# Substitutions in a nanobody against Paenibacillus Cu-Zn superoxide dismutase

The starting design is a nanobody (VHH) modelled on a loop-rich face of Cu-Zn superoxide dismutase from Paenibacillus. Every structure and effect described here comes from computational prediction, with nothing measured.

Target sequence: MKSLTIIMTVSLGLLALTGCQNVKSAATTEAASPPSELKVSLIGMSGQSIGTAKLTSVQEGVQIELQVSGLTPGLHGLHFHEKAICEAPSFESAGAHFNPMKKEHGFLNPKGAHAGDLPNLVVDEQGNGKFNAITKAVVMLPNKSNSLLKQGGTSLVIHEKEDDLKTDPTGNSGKRIACGAVK

Starting nanobody: QVQLVESGGGLVQAGGSLRLSCTASGRTISSDIMAWFRQAPGKERDRVSAIIGGGVNTWYHDSVKGRFTISRDNAKNTVYLQMNSLKPEDTAVYYCAADRYFGGFGEEDYDYWGQGTQVTVSS

Computed backbone of the complex, before any changes:
């Protein structure tokens, strides 16, 4: 709705330096380049901030740098989910694991993996989690089926238990304890 | 430059054992998905076993469950495949591979490959 008017107004507000440069045509115009870097704010089950992730487009795929606190020590499932909607406390609003290629869960499953599948997050004895990995299974170009920035976005979700990396549909990782919208 | 180097292949009688080793150089493989693949004559290359993390997250093809054990020694940057109760059907070139970027299950998702080591099991 109002895409042409909203785009021009939002471009002036966000892209004040470059928004007016795209006066080529009223016909179909290619979208502006997607961000190469995106900050994700994660909330816990009470709606409290627990930390952030930085998503960066790199040659090999998307680099994920995550820092969170206030979690139980040990391994936690970590996945991209299909909707950028983080309604505490359950985060069911985030939908299922992001799975545009219609695969099963897990790197150790012959029918896997989901594009949104990731290694487990390790949380130390102080309740702090740090994660740094590059996945080639997703991109941030919005016009790709495996895009984290597709229509409706995606979310980054932390689960209460370790992901076994093989059992469909969730790796037995339990309930969702944190969520950050990717949009 | 990342290199994966397999060793420990050879000729063995049916019922025997071999231990394959895969040593990495150029990067630490402790956070990668590590796998052994094999290719028998006239067949596609298939994943035989895989390991993620500290060793509790393992996978075995049904044809080798109970006979093969994958393990890793992160201090030596090495992955092992202990192969017991070998059968002629286990005859293949065995490859070590690493999925650094978490692409998935198939061989196209593995980013680094060794040269392979021949395992031959005689009747």
């Amino acid at each position: 709705m109002k895409s042409l008017t909203i785009i021009m107004t939002v471009s002036l507000g966000l892209l004040a330096l470059t928004g007016c440069q795209n006066v080529k045509s009223a016909a179909t115009t290619e979208a502006a380049s997607p961000p190469s870097e995106l900050k994700v704010s994660l909330i816990g089950m009470s709606g409290q901030s627990i930390g952030t992730a930085k998503l960066t487009s790199v040659q090999e795929g998307v680099q994920i740098e995550l820092q969170v606190s206030g979690l139980t020590p040990g391994l936690h499932g970590l996945h991209f989910h299909e909707k950028a909607i983080c309604e505490a406390p359950s985060f069911e609003s985030a939908g299922a694991h992001f799975n545009p290629m219609k695969k099963e869960h897990g790197f150790l499953n012959p029918k896997g993996a989901h594009a949104g599948d990731l290694p487990n997050l390790v949380v130390d004895e102080q309740g702090n989690g740090k994660f740094n990995a590059i996945t080639k299974a997703v991109v941030m170009l919005p016009n790709k089926s495996n895009s984290l920035l597709k229509q409706g976005g995606t979310s980054l979700v932390i689960h209460e238990k370790e992901d076994d990396l093989k059992t469909d549909p969730t790796g037995n990782s339990g309930k969702r304890i944190a969520c950050g919208a990717v949009k | 430059q990342v290199q994966l180097v397999e060793s420990g292949g050879g000729l063995v009688q049916a019922g025997g054992s071999l231990r394959l080793s895969c040593t990495a150089s150029g990067r630490t493989i402790s956070s990668d998905i590590m796998a052994w693949f094999r290719q028998a004559p006239g067949k596609e290359r298939d994943r035989v076993s895989a390991i993620i993390g500290g060793g509790v997250n393992t996978w075995y093809h049904d044809s080798v469950k109970g006979r093969f054990t994958i393990s890793r020694d992160n201090a030596k940057n090495t992955v092992y495949l202990q192969m017991n109760s070998l059968k002629p059907e286990d005859t293949a070139v065995y490859y070590c591979a690493a999925d650094r970027y978490f692409g998935g299950f198939g061989e196209e998702d593995y980013d680094y490959w060794g040269q392979g080591t021949q395992v031959t099991v005689s009747s």

Numbering runs sequentially along each chain, without an antibody scheme. The target loop from F107 to P110 meets the binder's I33 in CDR1, I52 and W59 in CDR2, and F102 and F105 in CDR3, while framework R47 hydrogen bonds to its backbone. CDR2 also reaches target L165 and K166. In CDR3, Y101 lies against target E60, I134 and K136, and that lysine makes polar contacts with binder Y101, D109 and D111.

## I33Y

The I33Y mutant ranks far worse than the starting design. The CDR1 isoleucine rests against target F107, and with tyrosine the nanobody cannot be placed reliably. The larger ring may not fit, but there is no dependable structure to check.

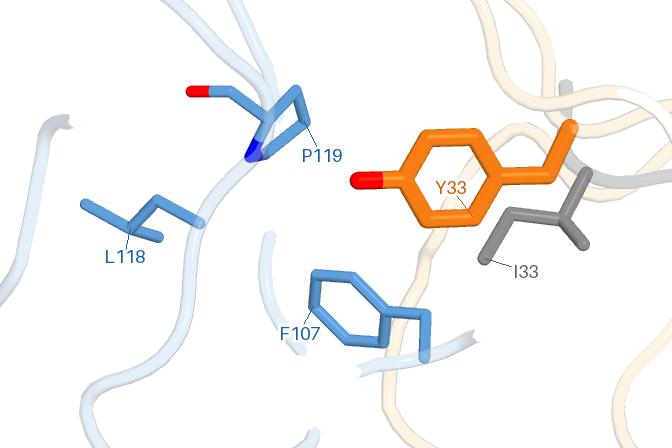
Binder I33Y near target F107, L118 and P119, with the old side chain gray, the new one orange and target residues blue. Only one of the repeated predictions is pictured each time, with dashes for its possible hydrogen bonds; only those that persist from model to model count as bonds in the text.

## G103D

G103D in CDR3 is a large predicted loss against the starting design. The glycine only grazes target K136. An aspartate could in principle pair with that lysine, yet the mutant has no reliable binding arrangement. The loop may need glycine's small size or backbone freedom.

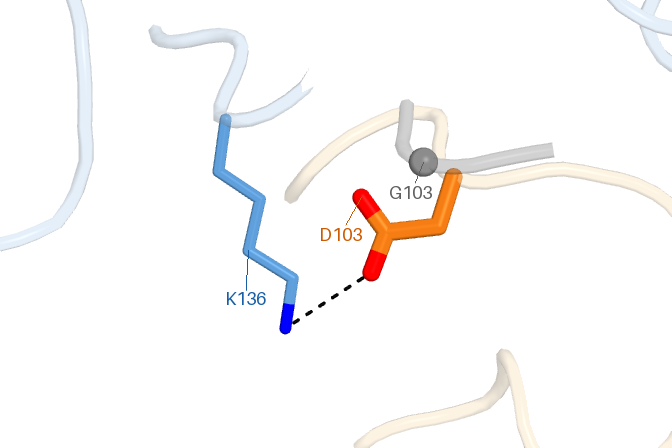
Binder G103D beside target K136.

## G54P

With G54P in CDR2, the nanobody is expected to be a stronger binder. Glycine makes no consistent contact, whereas proline sits against target L75, N120 and V122. Its compact ring probably suits this largely nonpolar patch and may also stiffen the loop. This mutant becomes the best design so far.

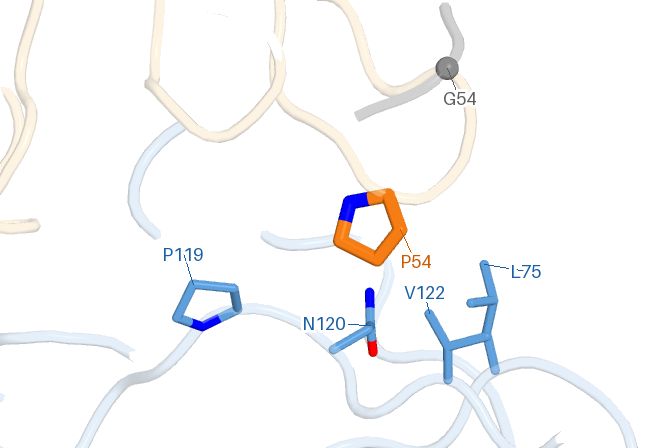
Binder G54P near target L75, P119, N120 and V122, with the old binder overlaid on the new pose.

## N57K

Adding N57K in CDR2 brings a predicted gain. In the P54 design, the asparagine hydrogen bonds to target E162 and touches L165. Lysine lies along both and forms a salt bridge with E162, so it plausibly offers charge for the acid and hydrocarbon for the leucine. It is carried forward with G54P.

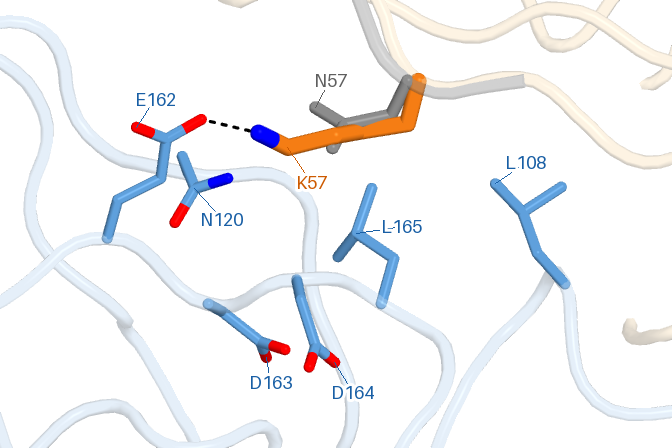
Binder N57K with target L108, N120 and the stretch from E162 to L165.

## F102V

F102V ranks far below the best design so far. This CDR3 phenylalanine contacts target F107, P119 and A133. Valine no longer reaches A133, although its backbone hydrogen bonds to those of target I134 and K136. Binder Y101 loses its backbone bond to K136, while binder D99 gains a salt bridge there. The new polar contacts apparently cannot make up for the ring.

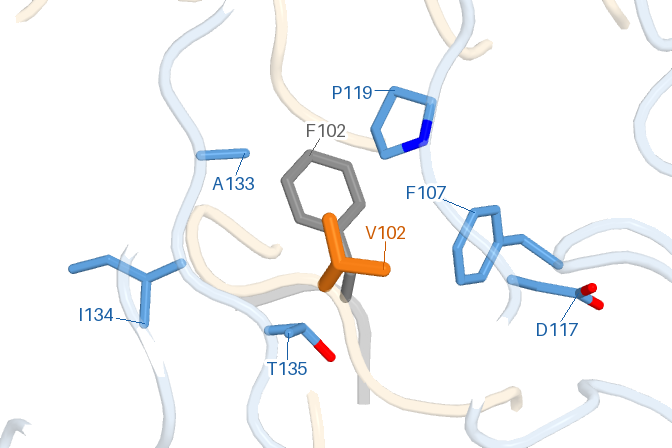
Binder F102V among target F107, P119, A133, I134 and T135.

## F105W

The ranking hardly moves with F105W in CDR3. Phenylalanine lies along target L108, N109 and P110, and tryptophan extends that footprint to F107. Binder D109 meanwhile trades its hydrogen bond to target K136 for simple contact. There seems to be room for a larger aromatic but no net benefit, so F105 stays.

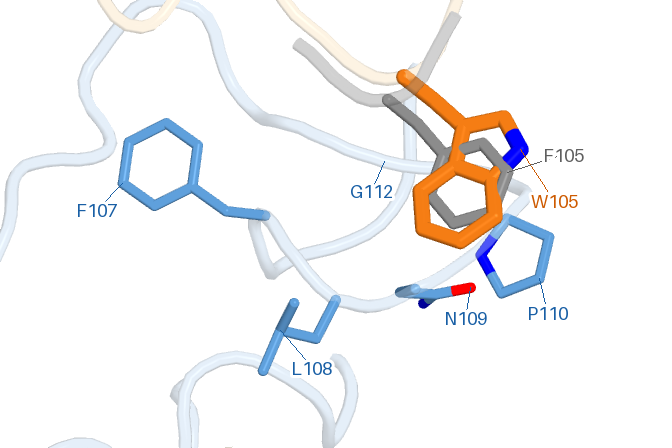
Binder F105W beside target F107, L108, N109 and P110.

## R100P

R100P is predicted to be neutral and is not carried forward. Both arginine and proline only brush target I134, which suggests that this CDR3 side chain contributes little to the interface.

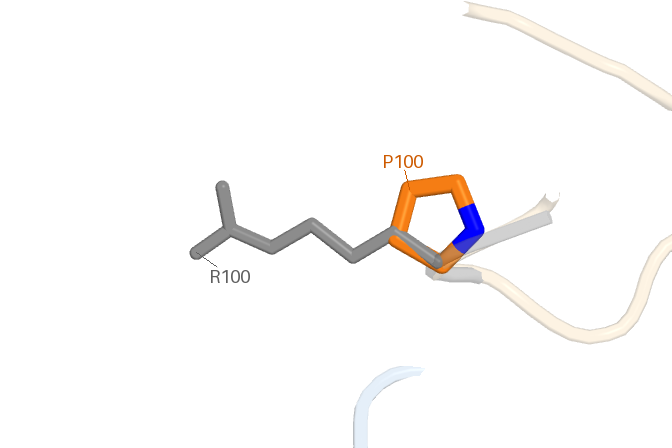
Binder R100P, with no target residue near enough to draw.

## P54W

A large predicted loss follows from P54W. Tryptophan gives up the proline's contacts with target L75, N120 and V122 and meets P119 and F131 instead. Since proline outranks both glycine and tryptophan, a compact fit or a constrained CDR2 backbone probably matters more than added surface.

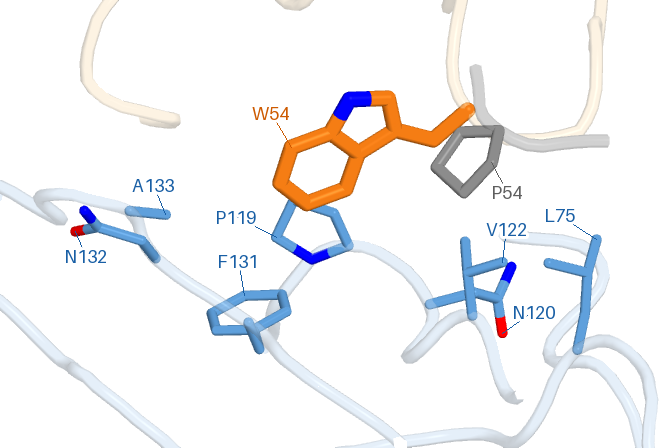
Binder P54W with target L75, P119, N120, V122 and F131.

## G55R

The G55R mutant ranks level with the best design so far. This CDR2 glycine skims target L75 and E162, while arginine lies against both and forms a salt bridge with E162. However, neighboring binder P54 loses contact with target L75 and N120. The effects may cancel, and glycine is retained.

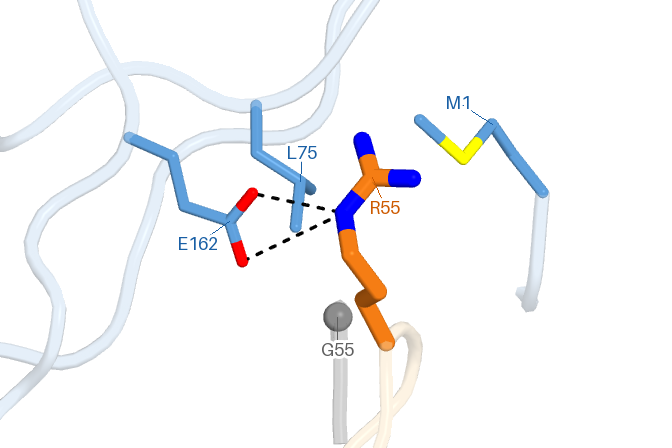
Binder G55R near target M1, L75 and E162.

## T58V

T58V leaves predicted binding essentially unchanged. Either residue hydrogen bonds to target K166 through the CDR2 backbone, so replacing the side-chain hydroxyl with a methyl plausibly matters little. Threonine stays.

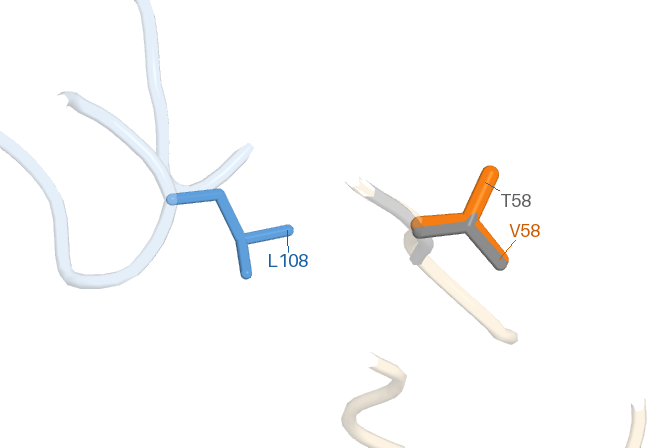
Binder T58V with target L108.

## F102R

F102R is expected to make a much weaker binder. Arginine leaves the patch formed by target F107, P119 and A133 and ends up against K136, another positive charge. The nanobody shifts, and despite some new contacts, binder T58, W59 and Y101 lose their links to target K166, P110 and E60, respectively. A charged group seems poorly suited to the phenylalanine's nonpolar site.

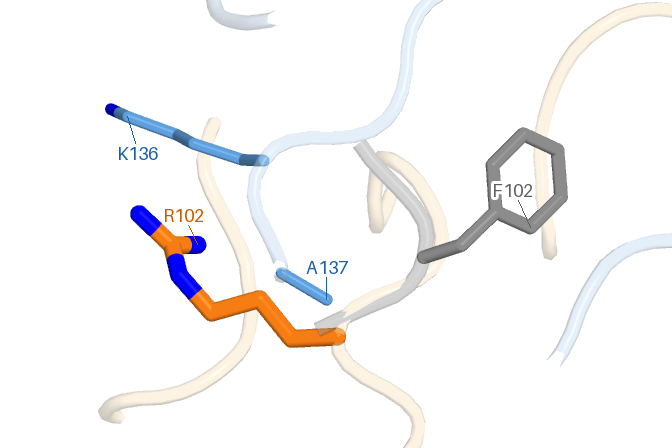
Binder F102R near target K136 and A137, with the old binder overlaid on the new pose.

## I52F

I52F in CDR2 ranks worse. Isoleucine touches target L108 and L165, whereas phenylalanine keeps L165 but exchanges L108 for P119. Binder P54 also loses contact with target N120, so the bulkier ring may disturb how the loop sits.

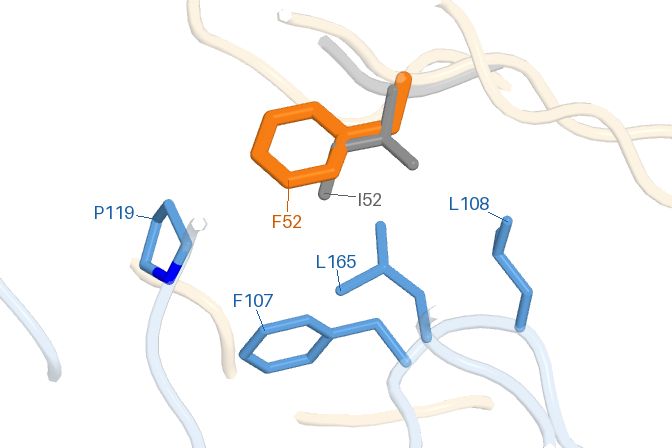
Binder I52F among target F107, L108, P119 and L165.

## Y101G

Removing a CDR3 side chain with Y101G causes a large predicted loss. The backbone hydrogen bond to target K136 survives, but the tyrosine's packing against E60, I134 and K136 disappears. New salt bridges from binder D99 and R100 to target K136 and E60, respectively, apparently fail to compensate.

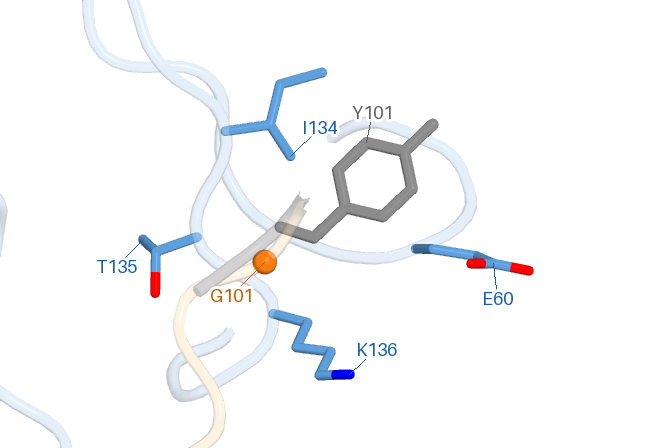
Binder Y101G with target E60, I134, T135 and K136.

## K57F

K57F gives neither a predicted gain nor a loss. The salt bridge to target E162 goes, but phenylalanine contacts L75 and D164 as well as E162 and L165, and binder I52 picks up target F107. Broader packing may stand in for the charge pair. The best design so far keeps lysine.

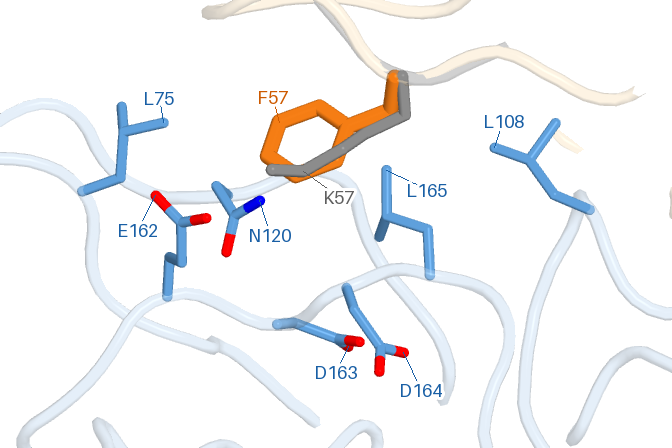
Binder K57F near target L75, E162, D164 and L165.

## Y101Q

With Y101Q, the design ranks far worse. Glutamine still reaches target E60, I134 and K136, but the backbone hydrogen bond to K136 is lost, and binder D99 forms a salt bridge with that lysine. Touching the same residues seems insufficient, perhaps because a flexible amide cannot reproduce a broad, rigid ring.

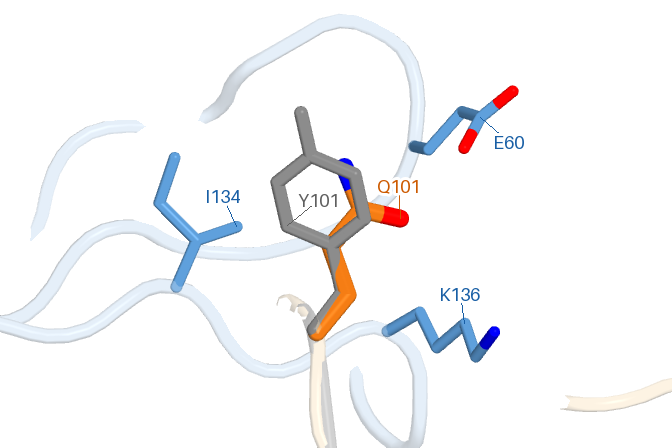
Binder Y101Q beside target E60, I134 and K136.

## Y101A

The Y101A mutant is expected to bind much more weakly. Alanine keeps contact with target I134 and K136, including the backbone bond, but falls short of E60. Binder D99 and R100 gain the same salt bridges as in Y101G. Together, the substitutions at this position point to the tyrosine side chain itself as important.

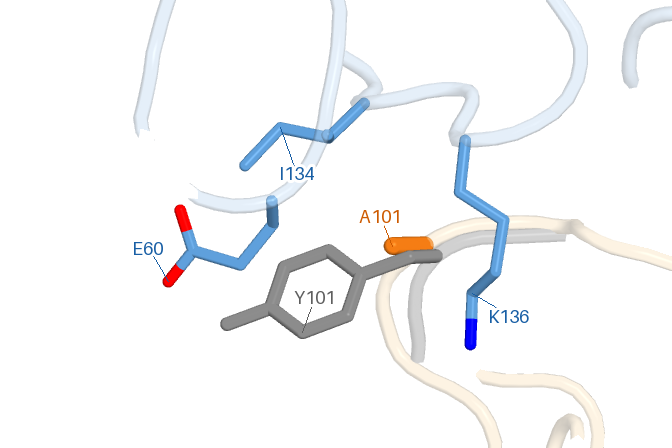
Binder Y101A with target E60, I134 and K136.

## D99Q

D99Q in CDR3 ranks better and joins G54P and N57K in the best design so far. Aspartate has no consistent target contact, and glutamine only just reaches target F107, so direct contact explains little. Nearby, the backbone of binder F102 gains hydrogen bonds to target I134 and T135, while binder Y101 swaps its backbone-to-backbone bond with target K136 for another backbone hydrogen bond to that residue. The substitution may help CDR3 settle along the target strand.

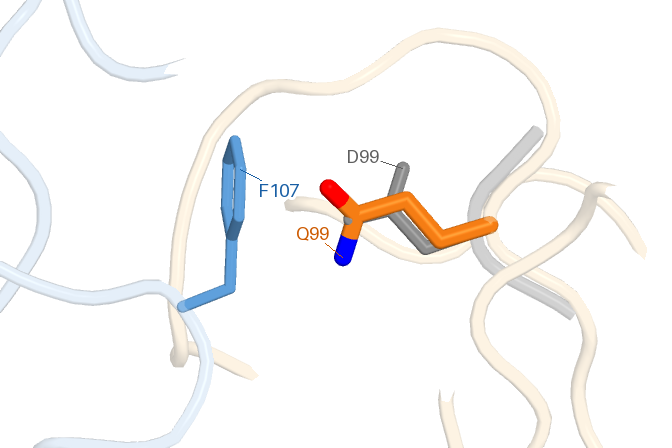
Binder D99Q near target F107.

## F102I

On the design carrying Q99, F102I is a predicted loss. Isoleucine preserves the backbone hydrogen bonds and the contacts with target F107 and P119, but leans on T135 in place of A133. Binder W59 also loses target P110. As with valine, being hydrophobic appears insufficient without the ring's shape and reach.

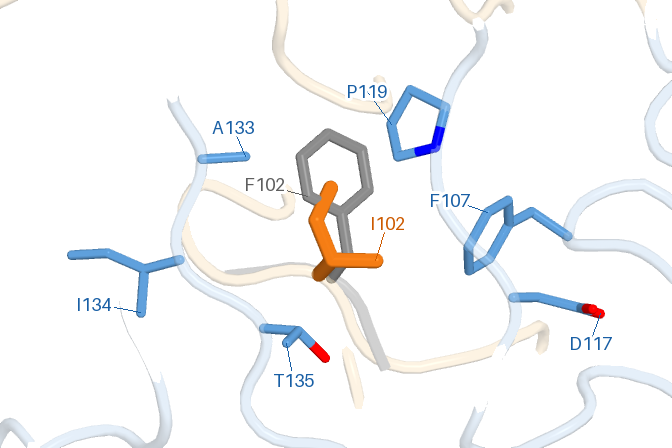
Binder F102I among target F107, P119, A133, I134 and T135.

## G54P, N57K and D99Q together

The best design overall carries these three substitutions. It ranks far better than the start and has a confidently predicted interface.

Final nanobody: QVQLVESGGGLVQAGGSLRLSCTASGRTISSDIMAWFRQAPGKERDRVSAIIGPGVKTWYHDSVKGRFTISRDNAKNTVYLQMNSLKPEDTAVYYCAAQRYFGGFGEEDYDYWGQGTQVTVSS

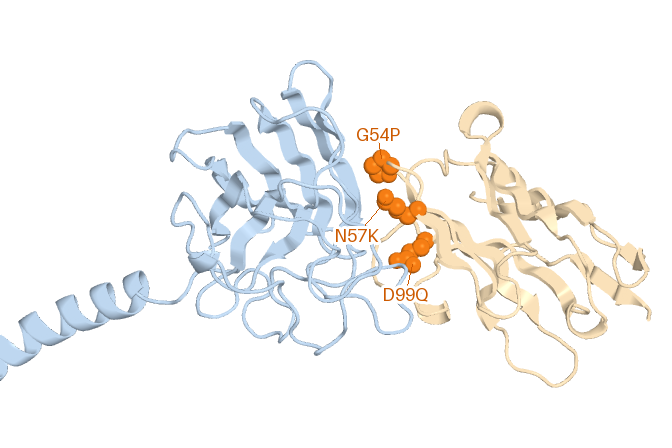
The whole final complex, with the target pale blue, the binder pale orange and the side chains from G54P, N57K and D99Q as orange spheres.

Against this target, the predictions favor a binder with aromatic anchors in CDR3: tyrosine at 101 against target E60, I134 and K136, and phenylalanine at 102 against target F107, P119 and A133. Glutamine is preferred to aspartate at binder position 99, possibly because it supports backbone pairing with the target strand. Binder D109 and D111 supply polar contacts to target K136, while binder I33, W59 and F105 cover the target's F107 to P110 loop, with tryptophan also tolerated at 105.

In CDR2, the predictions favor isoleucine at 52, proline at 54, and a side chain at 57 that spans target E162 and L165, whether lysine or phenylalanine. They argue against bulky aromatics at binder positions 33, 52 and 54, aspartate in place of G103, and giving up either ring at 101 or 102.